# Nanobody design against a gammaproteobacterial SCP2 domain-containing protein

The target was an SCP2 domain-containing protein from Gammaproteobacteria.

Target sequence: MKMTLLLIALGLKLQANALLDQSFRKKIRHINRIVVIKTADGKHSYSYLFRNNMIFCHPGSNKHATVELIWADPEKALQVMLSNEQLDTFSAMGKGELVIKGNFQDALWFTDIAT

Starting nanobody, numbered sequentially: DVQLVESGGGLVQAGGSLRVSCAASGRTSSIDTVGWFRQAPGKEREFVAAINFRLDLTYYADSVKGRFTISRDSAKNTVYLQMNSLKPEDTAVYYCAATTERLVGPPRMETLYSYWGQGTQVTVSS

Folding the sequences together gives this model.
């Protein structure tokens, strides 16, 4: 439940930034990427679609994703994502708590705009 | 796509050694990562070791570190798991798994792998 709410809240935050923050809009300008965040247990997944300066979100995975951020454990994912610290995300990658599948440059971009 | 066939399993005394092999066929040039997993009776399948071909990095579960070595022979499209100092708790069916997706980070999760072999039994007697 908490993980699902966090993923939804992230989508709302990104959409709000797209409406209200000109600096954020520049970061997503001309971006055509689909990012999936999921947990390895298969219980949580959410897709963030960036297209034409707009952000669309849906529950579940997306087979056209350019990158997937895959968390080994939903509780660890909550802890790291709620910290809102990019260094904590990189530390999780080094420990194998988070694995990046797909285009790594898209993952770095996403973590930058989401924090 | 990618087909994986394990071989080399068998019965061995505790303290002994065994090498299992994973032969890949199909689109083998697309393989990014090969992993070994094992499943003991009544237990969940667990990560053992992996090798990332692109980054030339190897990974091991803590329970096997120092005893097991993963390697590859790119000419034969084969990945090996050399298992030394075997213990009865190493008894399991060993599965080879592969992914063609680029991975960053220690690839311990089963869901990262799209292609799986049928498994080979390794039995370590007391």
């Amino acid at each position: 439940m908490k993980m699902t709410l966090l993923l939804i809240a992230l989508g709302l935050k990104l959409q709000a930034n797209a409406l209200l923050d000109q600096s954020f809009r520049k970061k997503i300008r001309h971006i055509n990427r689909i990012v999936v965040i999921k947990t390895a247990d298969g219980k949580h997944s959410y897709s963030y679609l960036f297209r034409n300066n707009m952000i669309f979100c849906h529950p579940g995975s997306n087979k056209h994703a350019t990158v997937e951020l895959i968390w080994a454990d939903p509780e660890k994912a909550l802890q790291v994502m709620l910290s809102n610290e990019q260094l904590d995300t990189f530390s999780a990658m080094g420990k194998g708590e988070l694995v990046i599948k797909g285009n790594f440059q898209d993952a770095l971009w996403f973590t930058d705009i989401a924090t | 796509d990618v087909q994986l066939v394990e071989s080399g399993g068998g019965l061995v005394q505790a303290g002994g050694s065994l090498r299992v092999s994973c032969a890949a066929s199909g689109r083998t040039s697309s393989i990014d990562t090969v992993g070994w997993f094992r499943q003991a009776p009544g237990k969940e399948r667990e990560f053992v070791a992996a090798i990332n071909f692109r980054l030339d990095l190897t990974y091991y579960a803590d329970s096997v570190k120092g005893r097991f070595t993963i390697s590859r022979d790119s000419a034969k499209n084969t990945v090996y798991l050399q298992m030394n100092s075997l213990k009865p708790e190493d008894t399991a069916v060993y599965y080879c798994a592969a992914t063609t997706e680029r991975l960053v980070g220690p690839p311990r999760m089963e869901t990262l792998y799209s292609y799986w072999g049928q498994g080979t039994q390794v039995t370590v007697s007391s």

Nothing was measured in the laboratory; all structures and effects on binding are model predictions.

## The middle of CDR3 and its flanks

The first trial put valine in place of the binder's Gly105, which grazed the target's Met93 and Val99. Computed against the starting design, the replacement was strongly negative for binding. No reliable pose emerged, suggesting that the loop needed glycine's small size or backbone freedom here.

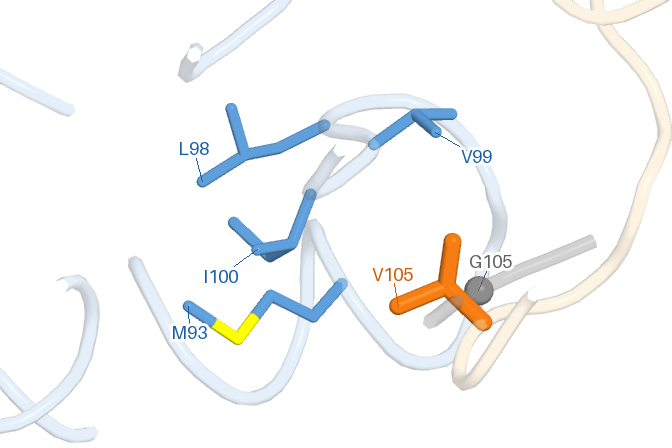
Valine in place of Gly105 near target Met93, Leu98, Val99 and Ile100, with the old side chain gray, the new one orange and target residues blue. Only one of the repeated predictions is pictured each time, with dashes for its possible hydrogen bonds; the discussion ignores those that don't recur across predictions.

Next came tryptophan in place of the binder's Met109, which lay against the target's Ala40, Ile70, Ala72 and Val99. This was predicted to be favorable for binding and was carried forward. The ring kept those contacts and reached the target's Trp71, probably covering the nonpolar patch more fully. That apparently outweighed losing binder Leu103's contact with target Val99 and binder Arg108's hydrogen bond to the target's Lys95 backbone.

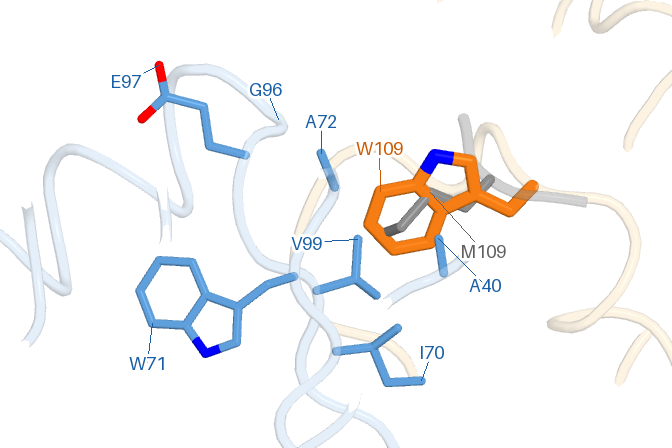
Tryptophan in place of Met109, with target Ala40, Ile70, Trp71, Ala72 and Val99.

The third trial combined histidine in place of Arg102, leucine in place of Val104 and asparagine in place of Gly105. Binder Arg102 and Val104 made backbone hydrogen bonds with target Gly102 and Ile100, respectively; Val104 also touched target Phe104, while Gly105 brushed target Met93, Leu98 and Val99. The modelled interface was plausibly less stable than in the best design so far. Yet both backbone bonds survived, leucine reached target Met93, and asparagine hydrogen-bonded to the backbone of target Met93, Leu98 and Ile100. Binder Pro106 lost its contact with target Gly96, hinting at loop distortion, but no single replacement could be blamed.

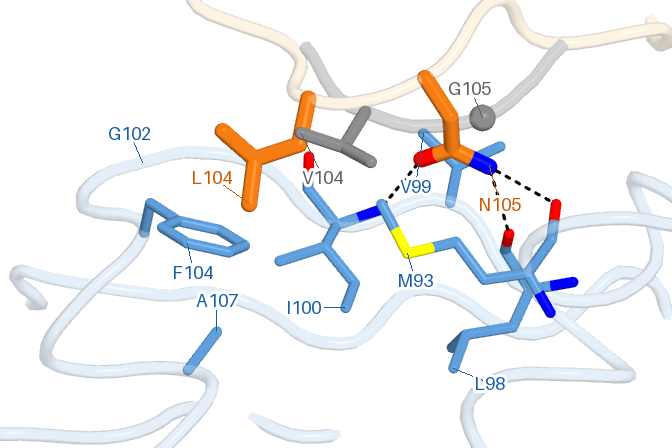
Leucine in place of Val104 and asparagine in place of Gly105, with target Met93, Leu98, Ile100 and Phe104.

## CDR3 along the target's strands

Valine in place of Thr33, aspartate in place of Glu101 and aspartate in place of Trp109 were tried together. The binder's Thr33, in CDR1, had no consistent target contact, Glu101 rested against target Lys101, and Trp109 covered the patch around target Ile70. Carrying these replacements, the binder formed a predicted interaction far weaker than that of the best design so far. Val33 remained uninvolved and Asp101 gained a salt bridge to target Lys101, but Asp109 merely grazed target Ala40. Trading a broad ring for a small charged group on a nonpolar surface was the likeliest cause.

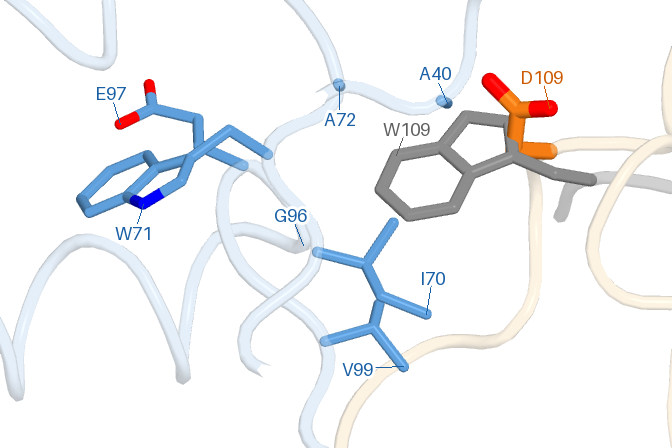
Aspartate in place of Trp109, with target Ala40, Ile70, Trp71, Ala72 and Val99.

The fifth trial placed valine in place of the binder's Leu112, which leaned on target Val99. Compared with the best design so far, the computed effect on binding was strongly negative. The pose shifted and Val112 found no lasting contact, so leucine's longer reach may have helped seat the loop.

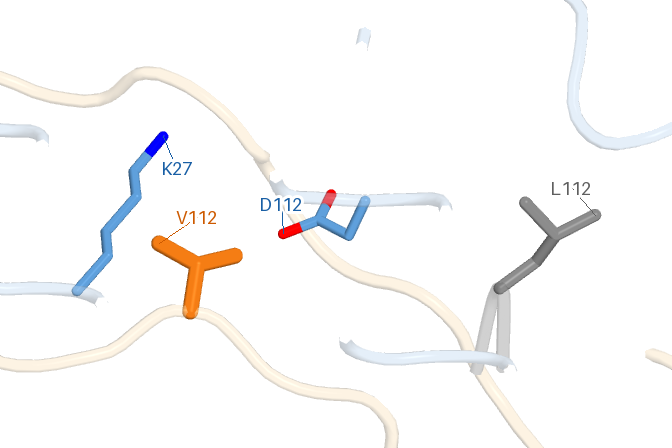
Valine in place of Leu112, with the old binder laid onto the new pose and target Lys27 and Asp112 drawn.

Another trial joined aspartate in place of Glu101, isoleucine in place of Trp109 and serine in place of Thr111. Binder Glu101 touched target Lys101, Trp109 spanned the Ile70 patch, and Thr111 skimmed target Ala40 and Lys101. The combination was predicted to be unfavorable for binding. Asp101 again formed its salt bridge and Ser111 only brushed target Ala40, while Ile109 retained just target Ala40 and Ala72. New contacts from binder Leu103 and Pro106 apparently did not offset that smaller footprint.

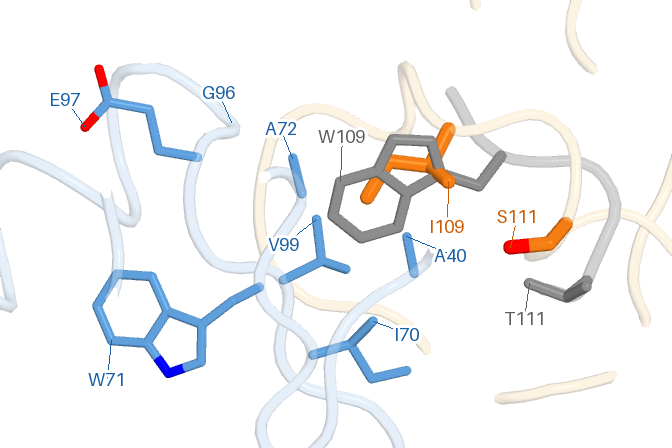
Isoleucine in place of Trp109 and serine in place of Thr111, with target Ala40, Ile70, Ala72 and Val99.

Serine was then tried in place of the binder's Gly105, which lightly touched target Met93, Leu98 and Val99. The modelled interface was plausibly far less stable. No dependable pose was found. Since serine is small, backbone shape may have mattered as much as space; asparagine had perhaps been accommodated earlier through its hydrogen bonds or its accompanying replacements.

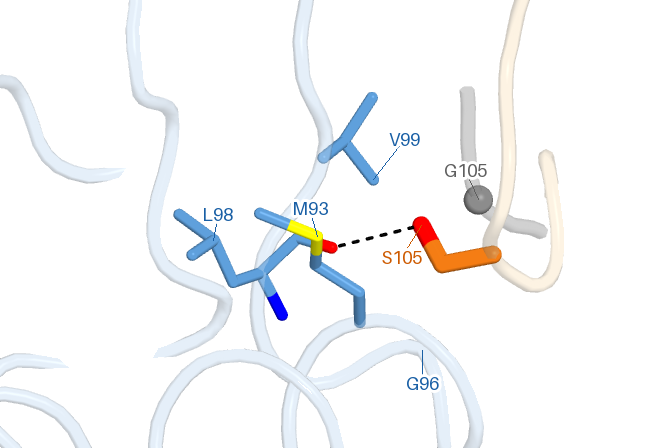
Serine in place of Gly105, with target Met93, Gly96, Leu98 and Val99.

The eighth trial used only isoleucine in place of the binder's Trp109, whose ring met target Ala40, Ile70, Trp71, Ala72 and Val99. The predicted interaction was much weaker than that of the best design so far. The complex could not be modelled with confidence, although it had been when isoleucine came with other replacements. Hydrophobicity alone seemed insufficient: methionine and tryptophan both reach farther than this short, branched side chain.

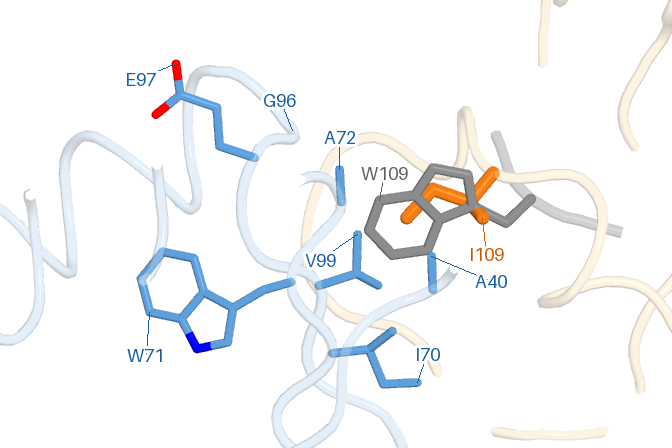
Isoleucine in place of Trp109, with target Ala40, Ile70, Trp71, Ala72 and Val99.

## The contacts around target Val99 to Phe104

Next came tryptophan in place of the binder's Val104, which paired its backbone with target Ile100 and touched target Phe104. Computed against the best design so far, this was strongly positive for binding, and it was kept. Tryptophan preserved both interactions, settled against target Ile100 and added a hydrogen bond to the backbone of target Gly102. The indole probably suited the site by offering a broad nonpolar face together with a hydrogen-bond donor.

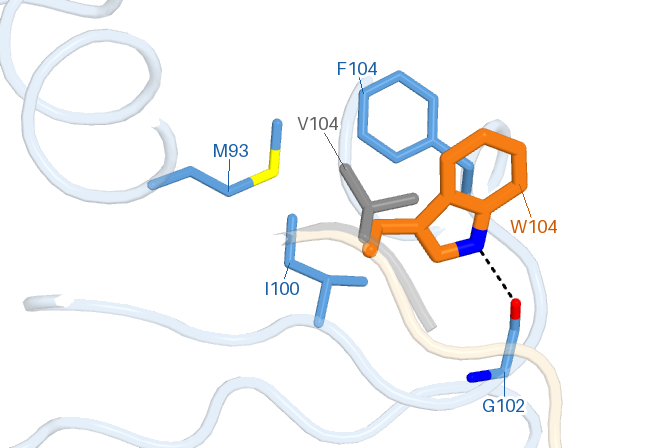
Tryptophan in place of Val104, with target Met93, Ile100, Gly102 and Phe104.

The tenth trial combined isoleucine in place of Leu103, valine in place of Trp104 and tyrosine in place of Trp109. Binder Leu103 touched target Lys101, Trp104 engaged target Ile100, Gly102 and Phe104, and Trp109 covered the Ile70 patch, now including target Leu98. The set was predicted to be highly unfavorable for binding. Ile103 kept its contact, but Val104 gave up tryptophan's gains and Tyr109 lost target Ile70, Trp71 and Leu98. Binder Thr111 switched its hydrogen bond from target Ala40 to Lys38. The return to valine probably explained much of the decline, leaving tyrosine's share uncertain.

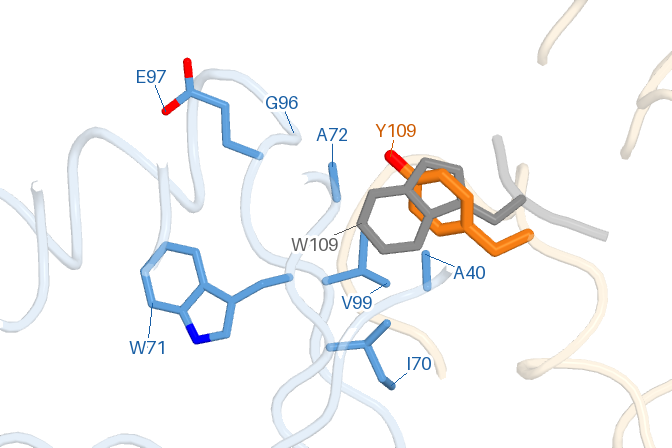
Tyrosine in place of Trp109, with target Ala40, Ile70, Trp71, Ala72 and Val99.

Proline was then tried in place of the binder's Leu112, which rested on target Val99. The modelled interface was plausibly less stable. Proline instead touched target Ile70 and made a backbone hydrogen bond to target Lys101, and binder Trp109 and Thr111 also gained contacts. As with valine, the shorter side chain let go of target Val99, which may have cost more than these gains supplied.

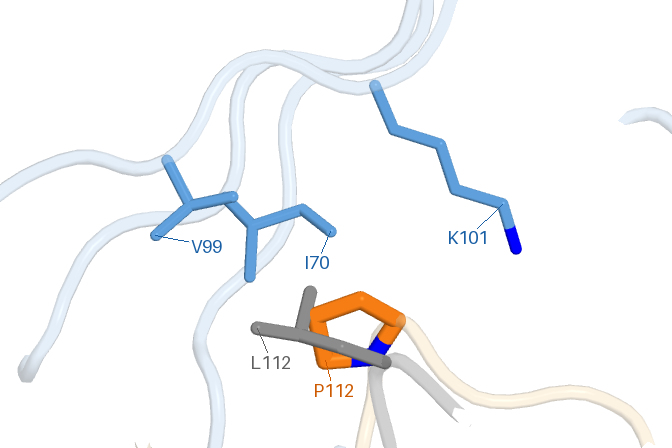
Proline in place of Leu112, with target Ile70, Val99 and Lys101.

The twelfth trial brought aspartate in place of Glu101, isoleucine in place of Arg102 and methionine in place of Thr111. Binder Glu101 touched target Lys101, Arg102 paired its backbone with target Gly102, and Thr111 hydrogen-bonded to the target's Ala40 backbone. Carrying these, the binder formed a stronger predicted interaction than the best design so far, and all three were retained. Asp101 made the salt bridge to target Lys101, Ile102 kept the backbone pairing, and Met111 exchanged the hydrogen bond for nonpolar contact with target Ala40 and Ile70. Charge pairing and fuller coverage could both have helped, but neither was tested alone.

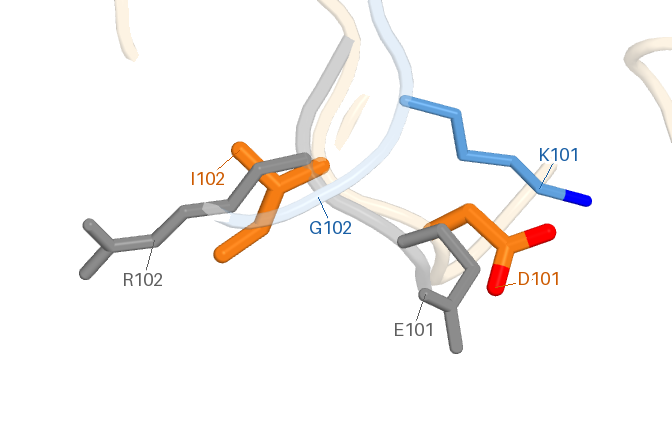
Isoleucine in place of Arg102 and aspartate in place of Glu101, with target Lys101 and Gly102.

## The CDR3 backbone and neighboring side chains

Glycine was next put in place of the binder's Pro106, which sat against target Gly96. Relative to the best design so far, the computed effect on binding was strongly negative. Glycine lost that contact and only skimmed target Met93 and Val99. Proline's ring probably supplied both a contact surface and rigidity beside the flexible binder Gly105.

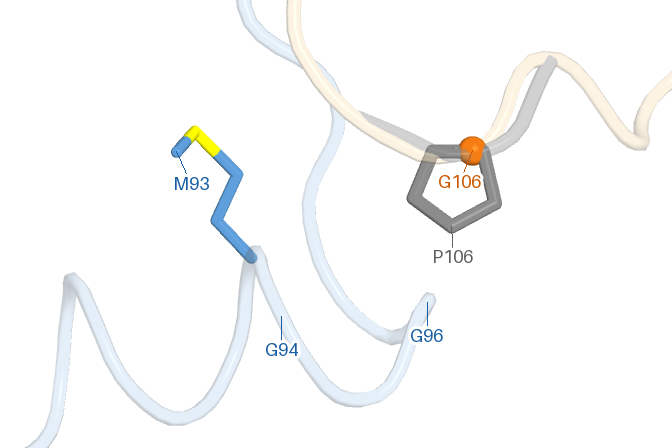
Glycine in place of Pro106, with target Met93, Gly94 and Gly96.

Another trial used leucine in place of the binder's Ile102, whose backbone bonded to target Gly102. This was predicted to be about neutral for binding, and isoleucine stayed. Leucine kept the bond and added contact with the same glycine, suggesting that the backbone mattered more here than side-chain shape.

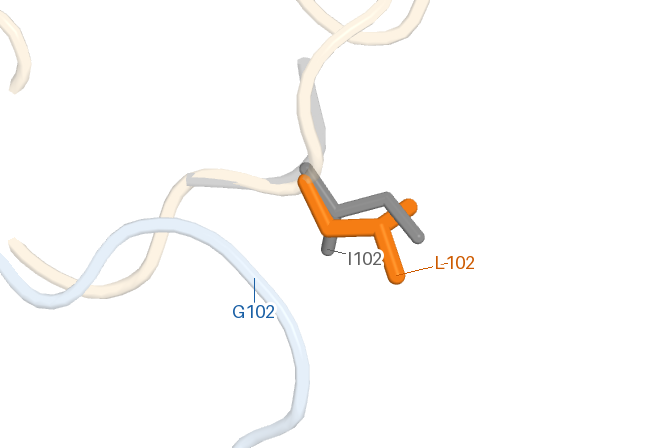
Leucine in place of Ile102, with target Gly102.

Isoleucine in place of Trp104, tyrosine in place of Gly105 and tryptophan in place of Met111 came together. Binder Trp104 engaged target Ile100, Gly102 and Phe104, Gly105 grazed target Met93 and Val99, and Met111 lay on target Ala40 and Ile70. The modelled interface was plausibly much less stable. No credible pose remained. Losing either the indole or the glycine could have accounted for this, so tryptophan at 111 could not be judged separately.

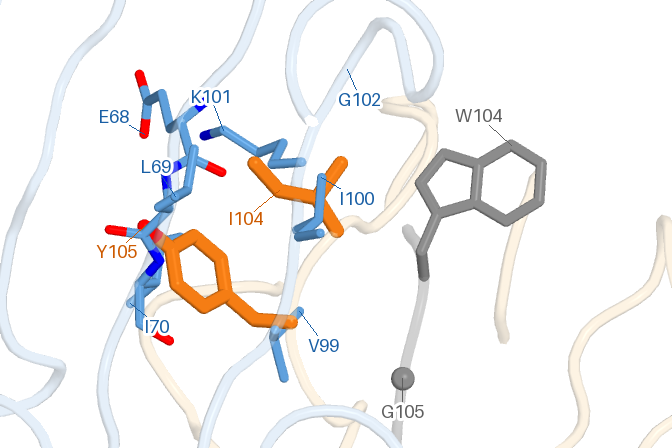
Isoleucine in place of Trp104 and tyrosine in place of Gly105, laid onto the earlier design's pose beside target Ile70, Val99, Ile100 and Gly102.

The sixteenth trial combined lysine in place of Trp104, glutamate in place of Gly105 and glutamate in place of Leu112. Binder Trp104 lay against target Ile100 and Phe104, Gly105 brushed target Met93 and Val99, and Leu112 touched target Val99. The predicted interaction was far weaker than that of the best design so far. No trustworthy pose was obtained, probably because charges, which are costly to strip of water, now faced largely nonpolar surfaces.

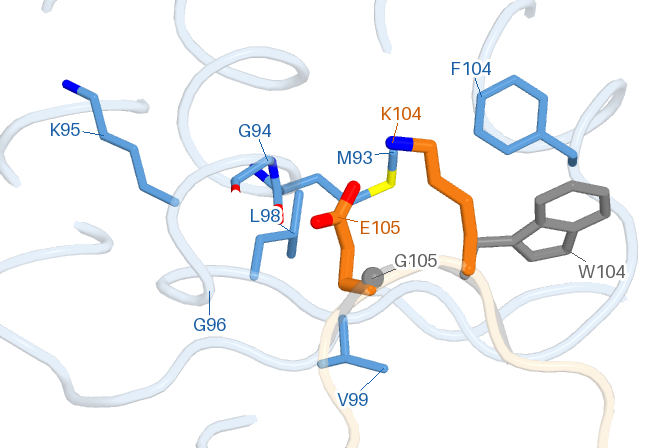
Lysine in place of Trp104 and glutamate in place of Gly105, laid onto the earlier design's pose beside target Met93, Val99 and Phe104.

## The interface as a whole

The best design overall came from the twelfth trial and differed from the start by Asp101, Ile102, Trp104, Trp109 and Met111. Its interface was modelled confidently, and its predicted binding was far better than the starting nanobody's.

Final sequence: DVQLVESGGGLVQAGGSLRVSCAASGRTSSIDTVGWFRQAPGKEREFVAAINFRLDLTYYADSVKGRFTISRDSAKNTVYLQMNSLKPEDTAVYYCAATTDILWGPPRWEMLYSYWGQGTQVTVSS

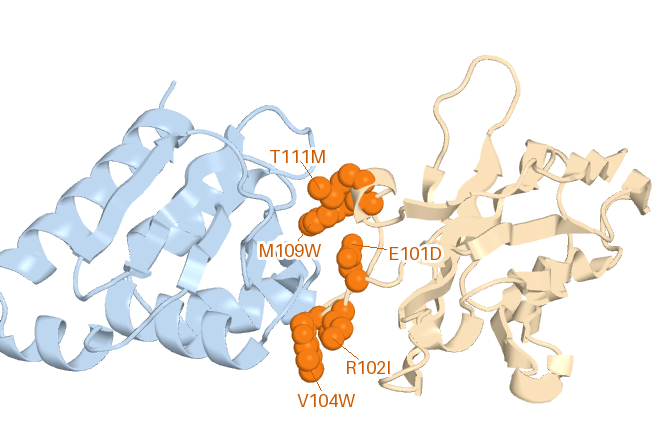
The final complex, with the target pale blue, the binder pale orange and side chains that differ from the start as orange spheres.

The predictions favored an interface carried by CDR3, with tryptophan at binder position 104 against target Ile100 and Phe104, and another at 109 across the patch formed by target Ala40, Ile70, Trp71, Ala72 and Val99. They also favored preserving the backbone pairing with target Ile100 and Gly102, the binder's Gly105 and Pro106, and a leucine at 112 to reach target Val99. Binder Asp101 opposite target Lys101 and Met111 against target Ala40 and Ile70 had support only as part of a combination, while position 102 accepted isoleucine or leucine. The predictions argued against any tested side chain at 105, smaller residues at 104, 106, 109 or 112, and charges on the nonpolar patches, even when a design gained hydrogen bonds or a salt bridge elsewhere.